The target is a DUF4920 domain-containing protein from Pedobacter.

Target sequence: MKPAAQMEAAMGDKKTVDMKIEGKVVDVCKKKGCWMTLQMPNGDPMRVTFKDYAFFMPMDIVGKNVVLDGIAKKQTISVETLRHYAEDAKKSPEEVAKITDPKKELAFEAKGVVILDK

Starting nanobody binder, numbered sequentially along the chain: QVQLQESGGGLVQAGGSLRLSCAASGRTSDIIIFGWYRQAPGKERELVATIKRLGTTNYADSVRGRFTIARDNAKNTVYLQMNSLNPEDTAVYYCNAFVLLPTLLIAFDYWGQGTQVTVSS

Structure prediction before any mutation:
């Protein structure tokens, strides 16, 4: 098990790696807990989703530590995909047109989560 | 975007059955939960049943054991089988799709237009 801060180093140059990580929850989806974010050293929280969307988080876990078992990912999301998502989220044509660069990110797909009491 | 089209509503006598259908079209791959809700006159819209991608279901207590939600992934269609209907089930029934756009961390609902179910005593 590794701190989330060490995840990228542990991945090396691989795009996906199975691992167990521990991190602090920064935000949780307010509708159904269908996503959350973890604190990272570079200041940009890391997106966490759940395998097959089979389970979600309680919405009252911001600030708690979690242990995740799953898949660490490095990914590039194309301009085309980002624009489709923005259109689906009903962003204005002006807002969609501002999306001109792909997004590189670290993400985690959790197969399991343990919520710690701290 | 996602479009939802309900069908199968109608008038039925108490004790009868109906099967509602909801066909989803558009960008259906972002749907993570399908649901059926209903709204009776003078009441708020209430959850009836949901089904997740892997088939996990949830039911309101008032319909448990009488209603069954199912999905047909090949047709992008969700069904509500309603048995042992009683007049309290009279309502407009709405199909719902709960969508997650994970890169944007945005979740929201699409709704159908509704289909009337009327149960006579």
């Amino acid at each position: 098990m590794k701190p989330a801060a060490q995840m990228e180093a542990a991945m090396g140059d691989k795009k996906t790696v199975d691992m167990k990580i521990e991190g602090k929850v920064v935000d949780v989806c307010k509708k159904k807990g269908c996503w959350m974010t973890l604190q990272m050293p570079n200041g940009d929280p890391m997106r966490v989703t759940f395998k097959d969307y089979a389970f979600f988080m309680p919405m009252d876990i911001v600030g708690k530590n979690v242990v995740l078992d799953g898949i660490a990912k490095k990914q590039t999301i194309s301009v085309e995909t980002l624009r489709h998502y923005a259109e689906d989220a009903k962003k204005s044509p002006e807002e969609v047109a501002k999306i001109t660069d792909p997004k590189k990110e670290l993400a985690f797909e959790a197969k399991g989560v343990v919520i710690l009491d701290k | 975007q996602v479009q939802l089209q309900e069908s199968g509503g109608g008038l039925v006598q108490a004790g009868g059955s109906l099967r509602l259908s909801c066909a989803a079209s558009g960008r259906t791959s972002d749907i993570i939960i399908f649901g059926w809700y209903r709204q009776a006159p003078g009441k708020e819209r209430e959850l009836v049943a949901t089904i997740k991608r892997l088939g996990t279901t949830n039911y309101a207590d008032s319909v448990r054991g009488r209603f069954t939600i199912a999905r047909d992934n090949a047709k992008n269609t969700v069904y509500l089988q309603m048995n042992s209907l009683n007049p309290e089930d009279t309502a407009v029934y709405y199909c719902n799709a709960f969508v997650l756009l994970p890169t944007l961390l945005i979740a929201f609902d699409y709704w159908g237009q509704g289909t009337q179910v009327t149960v006579s005593s």

Every structure and binding outcome here is a computed prediction, not a measurement.

Problem: The binder's P102, in CDR3, rests against the target's R47. Is predicted binding diminished in the P102A variant?

Solution: No, it is enhanced, and this variant becomes the incumbent, the best design so far. Alanine keeps the contact and adds a backbone hydrogen bond to R47, although the binder's L105 loses one to the target's W35. Removing proline's ring probably frees the backbone to make the new bond.

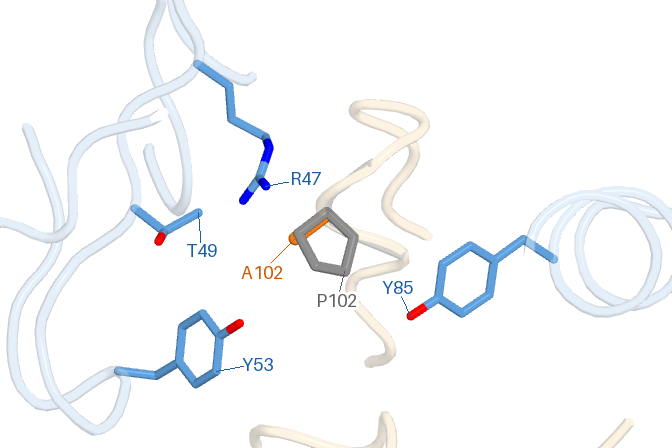
P102A beside the target's R47, T49, Y53 and Y85, with the old side chain gray, the new one orange and target residues blue. Here and below, any dashes link polar atoms that lie close in one sampled model; only those that persist from model to model count as bonds in the text.

Problem: In CDR1, the binder's R27 forms a salt bridge with the target's D88. In CDR3, F98 lies against the target's K31, K32 and C34. Does the model have the binder attaching better after R27K and F98Y?

Solution: No, it attaches far less well. Y98 keeps the same neighbors, but K27 finds no lasting contact, and the binder's A102 stops nestling against the target's R47. Lysine may lack arginine's reach, though either swap could be responsible.

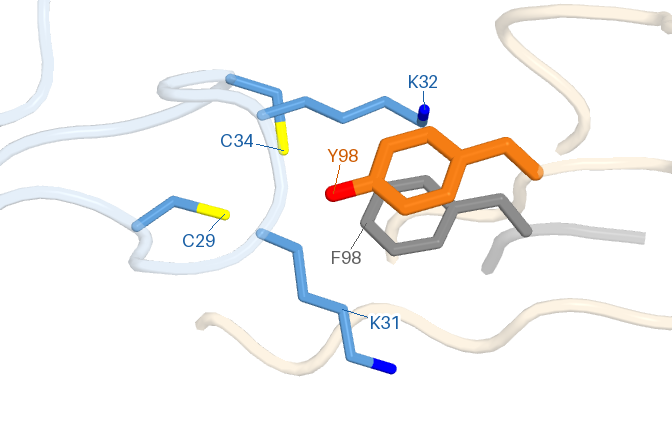
F98Y with the target's C29, K31, K32 and C34.

Problem: The binder's I33, in CDR1, touches the target's K32 and F56. Does I33W enhance predicted binding?

Solution: No, it reduces it sharply. Tryptophan touches the same residues, and the binder's L105 even regains its hydrogen bond to the target's W35. The contacts don't explain the loss, though the large ring may be an awkward fit.

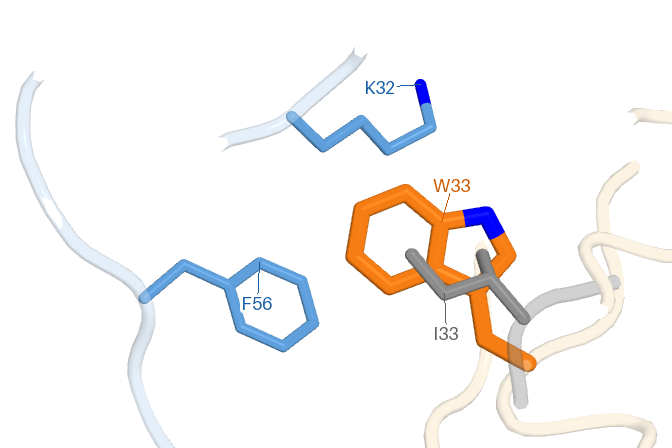
I33W with the target's K32 and F56.

Problem: The binder's F98 meets the target's K31, K32 and C34, while L105, also in CDR3, leans on the target's W35 and R47. Is computed binding diminished by F98Y with L105V?

Solution: Yes, greatly. The model cannot place the binder reliably, so there are no new contacts to read. Both designs with F98Y have fared badly, but each carries a second swap, so tyrosine's share is unknown.

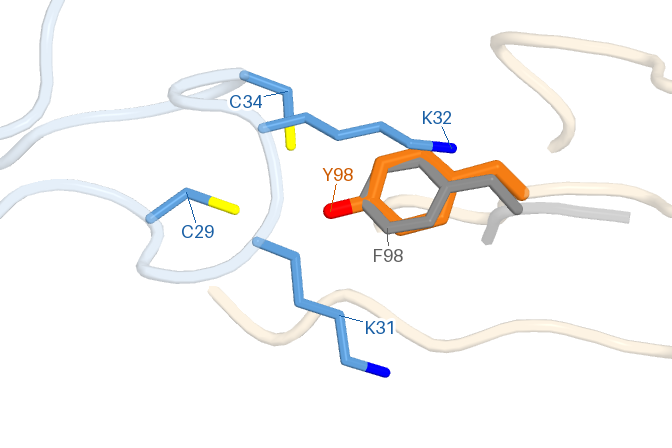
F98Y among the target's C29, K31, K32 and C34.

Problem: In CDR3, the binder's L104 sits against the target's helical Y85, and F108 grazes the target's K31, D88 and A89. Could you say whether predicted attachment improves after L104Y and F108Y?

Solution: No, the binder attaches less well. Y104 spreads across the target's Y85, A86 and A89, and Y108 stays peripheral. The binder's L105 recovers its bond to the target's W35, but L101 loses Y85. A larger side chain may be displacing a useful neighbor, though the swaps can't be separated.

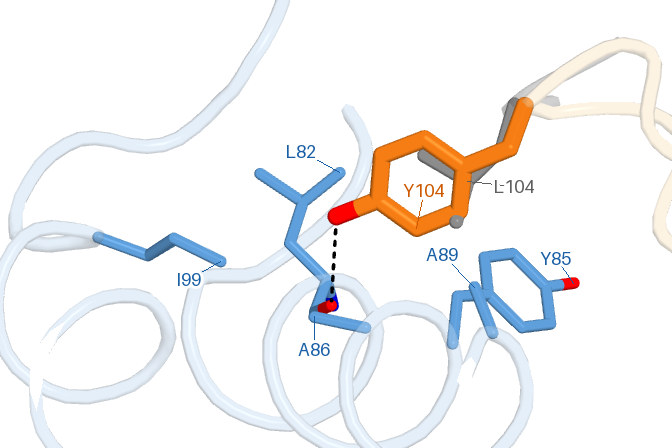
L104Y near the target's L82, Y85, A86 and A89.

Problem: The binder's R27 pairs with the target's D88, and L105 contacts the target's W35 and R47. Do R27I and L105M together enhance modeled binding?

Solution: No, they reduce it greatly. M105 keeps both contacts, reaches the target's T37 and makes a backbone hydrogen bond to W35. But uncharged I27 holds nothing steadily, the binder's Q1 loses its bond to D88, and its R53 leaves the target's Y53. Losing the salt bridge is a plausible but unproven cause.

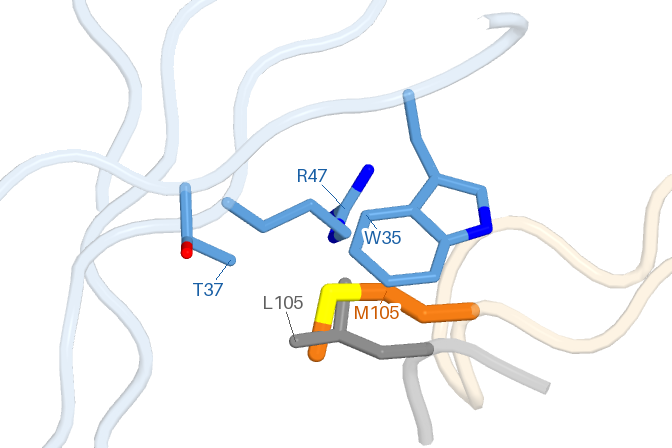
L105M with the target's W35, T37 and R47.

Problem: In CDR2, the binder's K52 hydrogen-bonds to the backbone of the target's A54, while L105 rests on the target's W35 and R47. Is predicted binding diminished with K52F and L105P?

Solution: Yes, severely, and no dependable complex emerges. Phenylalanine cannot make lysine's hydrogen bond, and proline restricts the loop's backbone. Either could be the trouble.

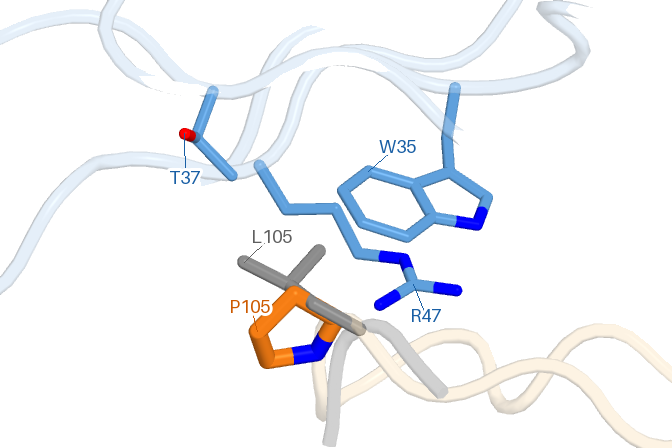
L105P beside the target's W35, T37 and R47.

Problem: The binder's F98 adjoins the target's K31, K32 and C34, and L101, in CDR3, lies along the target's helix at Y85, D88 and A89. Is the binder expected to attach better after F98W and L101R?

Solution: No, far less well. Its position on the target is again uncertain. Added bulk and added charge arrive together, so neither can be singled out.

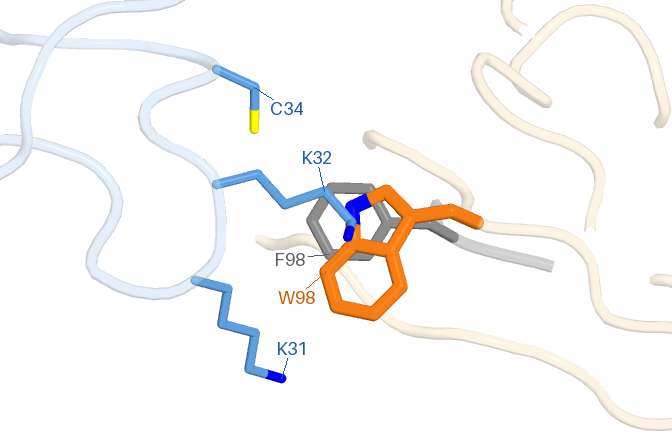
F98W with the target's K31, K32 and C34.

Problem: The binder's I33 touches the target's K32 and F56, and T103, in CDR3, touches the target's I77 and Y85. Does I33E with T103V enhance predicted binding?

Solution: Yes, it does, and both swaps join P102A in the incumbent. E33 gives up the old packing for a salt bridge with K32. V103 keeps threonine's neighbors, and a methyl in place of a hydroxyl plausibly suits that greasy patch. Elsewhere, the binder's K52 trades its bond to the target's A54 for contact with F56, and A102 loosens from the target's R47. How the credit divides is unknown.

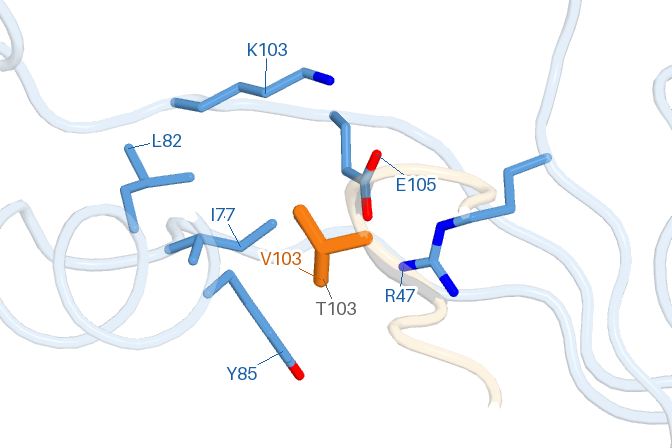
T103V near the target's I77, L82 and Y85.

Problem: The binder's E33 now pairs with the target's K32. Is computed binding diminished in the E33A variant?

Solution: Yes, by a wide margin. Alanine has no stable contact with the target. Because this swap comes alone, it is good evidence that the glutamate matters here, most likely through its charge.

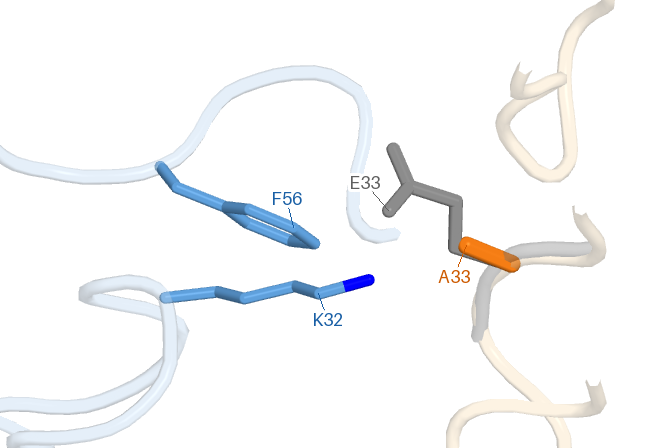
E33A with the target's K32 and F56.

Problem: The binder's L104 leans on the target's Y85. Could you say whether the modeled binder attaches better after L104P?

Solution: No, about as before, and the incumbent stays. P104 touches the target's A89 instead. The binder's A102 gains the target's R47 and Y85, V103 moves from I77 and Y85 to L82, and L101 loses A89. The gains and losses in the loop seem to cancel.

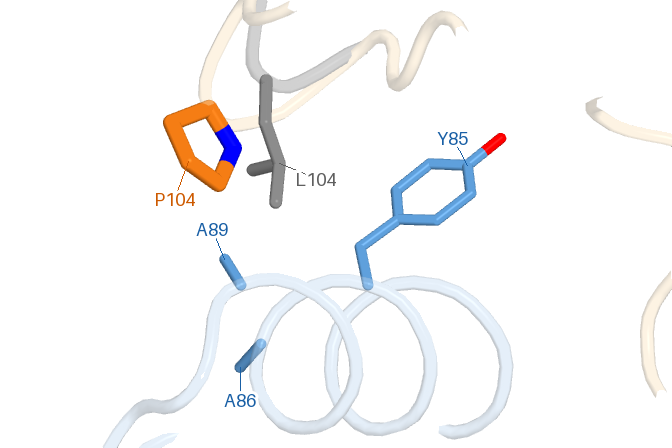
L104P beside the target's Y85, A86 and A89.

Problem: The binder's A102 only brushes the target's R47, T49 and Y53. Does A102T enhance predicted binding?

Solution: No, it reduces it. Threonine settles against T49 and hydrogen-bonds to Y53, so the contacts alone don't account for the result. Since alanine beats both proline and threonine, the loop may prefer a small, unbranched residue here.

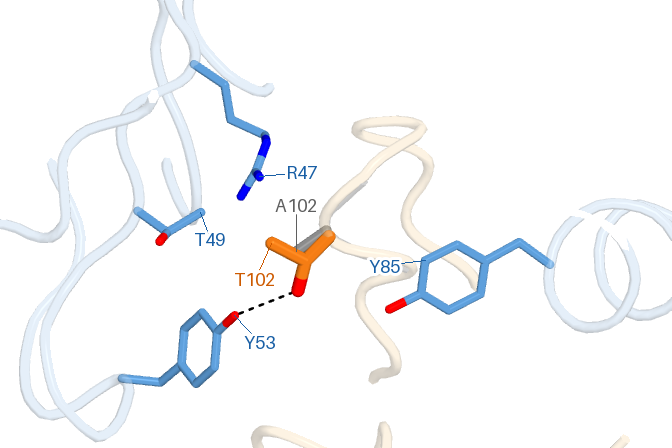
A102T among the target's R47, T49, Y53 and Y85.

Problem: The ring of the binder's F98 spans the target's K31, K32 and C34. Is modeled binding diminished by F98L?

Solution: Yes, it is. Leucine keeps K32 and picks up the target's F56 but loses K31 and C34, even as the binder's A107 moves onto K31. Phenylalanine's flat face probably covers this loop better.

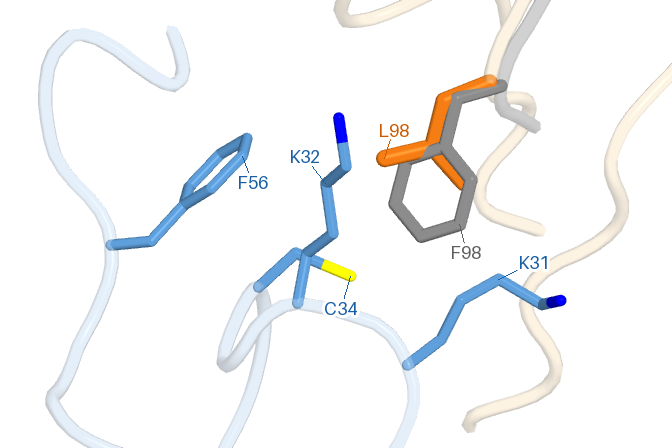
F98L with the target's K31, K32, C34 and F56.

Problem: In the incumbent, the binder's K52 lies against the target's F55 and F56. Is the binder predicted to attach better after K52I?

Solution: No, far less well. Isoleucine touches the target's A54 instead of the two rings. The binder's I32 also loses the target's C34, and its R53 loses the target's Y53. A short, branched side chain seems to unsettle the surrounding fit.

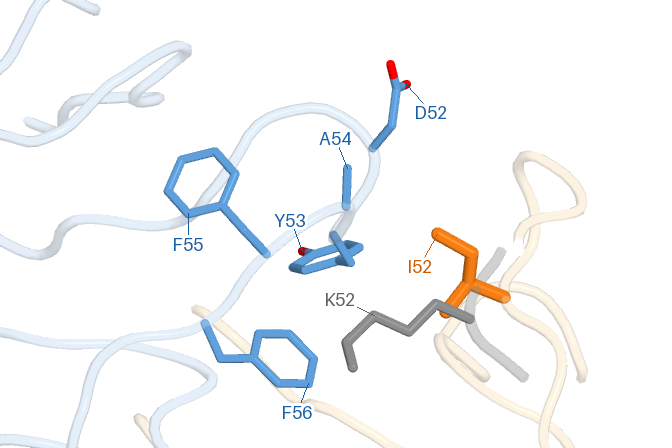
K52I near the target's A54, F55 and F56.

Problem: The binder's K52 still contacts the target's F55 and F56. Does K52L enhance computed binding?

Solution: No, it reduces it, though less than isoleucine does. Leucine retains F56 but loses F55. Lysine's long, flexible chain, and perhaps its charge, appears to suit these rings better than either purely hydrophobic substitute.

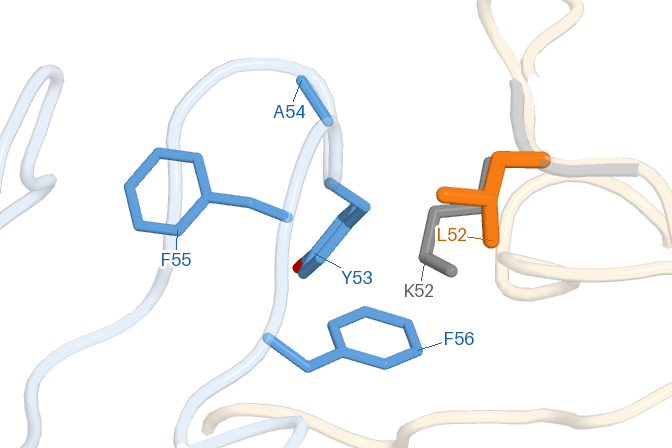
K52L with the target's Y53, A54, F55 and F56.

Problem: The binder's L101 sits along the target's Y85, D88 and A89. Is predicted binding diminished by L101R alone?

Solution: Yes, diminished. Arginine keeps Y85 and forms a salt bridge with D88, but loses A89, and the binder's R27 no longer lies snugly against D88. The two arginines may be competing for one aspartate, so the new bridge might not repay the lost packing.

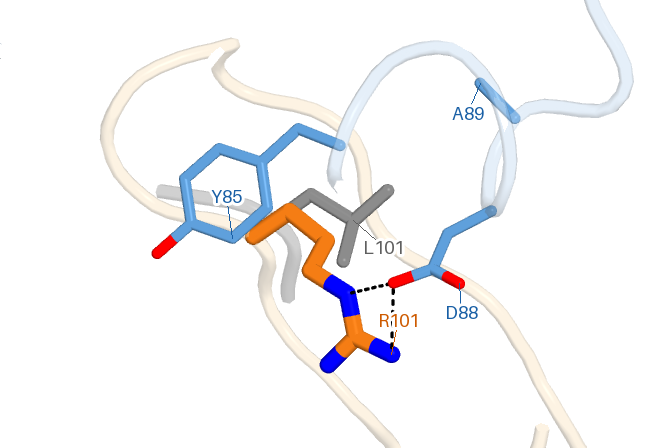
L101R beside the target's Y85, D88 and A89.

Problem: The binder's I32, in CDR1, contacts the target's C34, Y53 and F56, and L104 touches the target's Y85. Does the model have the binder attaching better after I32P and L104Y?

Solution: No, far less well. P32 keeps only Y53. Y104 touches the target's Y85 and A86 and hydrogen-bonds to the backbone of L82. The binder's D30 gains a hydrogen bond to Y53, while L100 loses contact with that ring. Thinner hydrophobic packing may be the cost, but neither swap is tested alone.

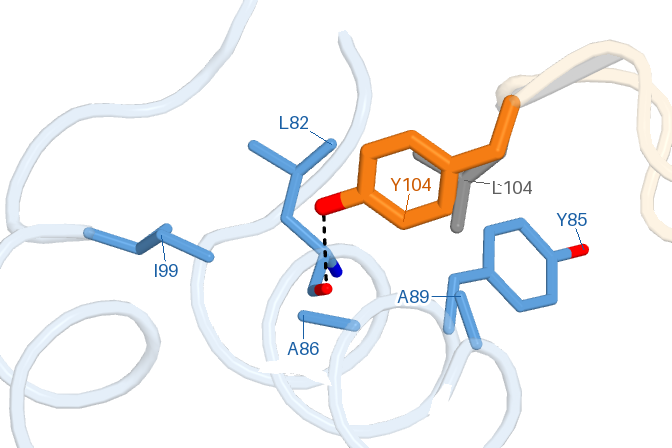
L104Y with the target's L82, Y85, A86 and A89.

The best design overall carries I33E, P102A and T103V, and is predicted to bind far better than the start, with a confidently modeled interface.

Final sequence: QVQLQESGGGLVQAGGSLRLSCAASGRTSDIIEFGWYRQAPGKERELVATIKRLGTTNYADSVRGRFTIARDNAKNTVYLQMNSLNPEDTAVYYCNAFVLLAVLLIAFDYWGQGTQVTVSS

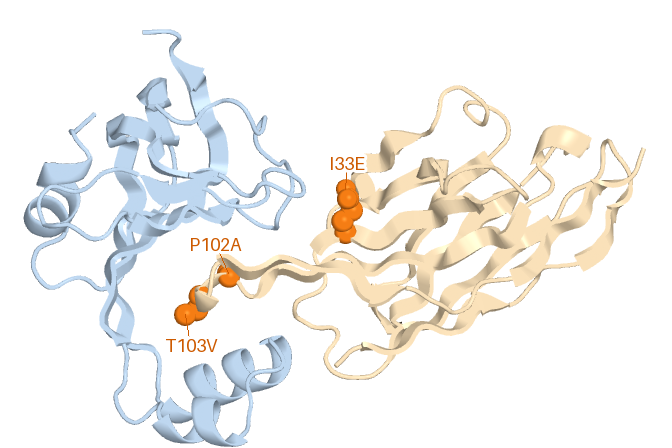
The final complex, with the target pale blue, the binder pale orange and the side chains that differ from the start as orange spheres.

The predictions favor a largely hydrophobic interface supported by matched charges. On the target's loops, the binder's I32, F98 and L100 share C34 and nearby side chains, and L105 covers the target's W35 and R47. Nonpolar L101, V103 and L104 gather around the target's Y85, with proline tolerated at 104. Binder position 102 does best with alanine, and 52 with a long lysine against the target's F55 and F56.

For charge, the models favor the binder's E33 opposite the target's K32. The best design also pairs its R27 with the target's D88 and its D109 with K31, though neither pairing is tested alone.

The predictions argue against tryptophan or alanine at binder position 33, branched hydrophobics at 52, leucine at 98, threonine at 102 and a second arginine aimed at the target's D88. An extra contact is no guarantee of better predicted binding, especially when a neighbor gives one up.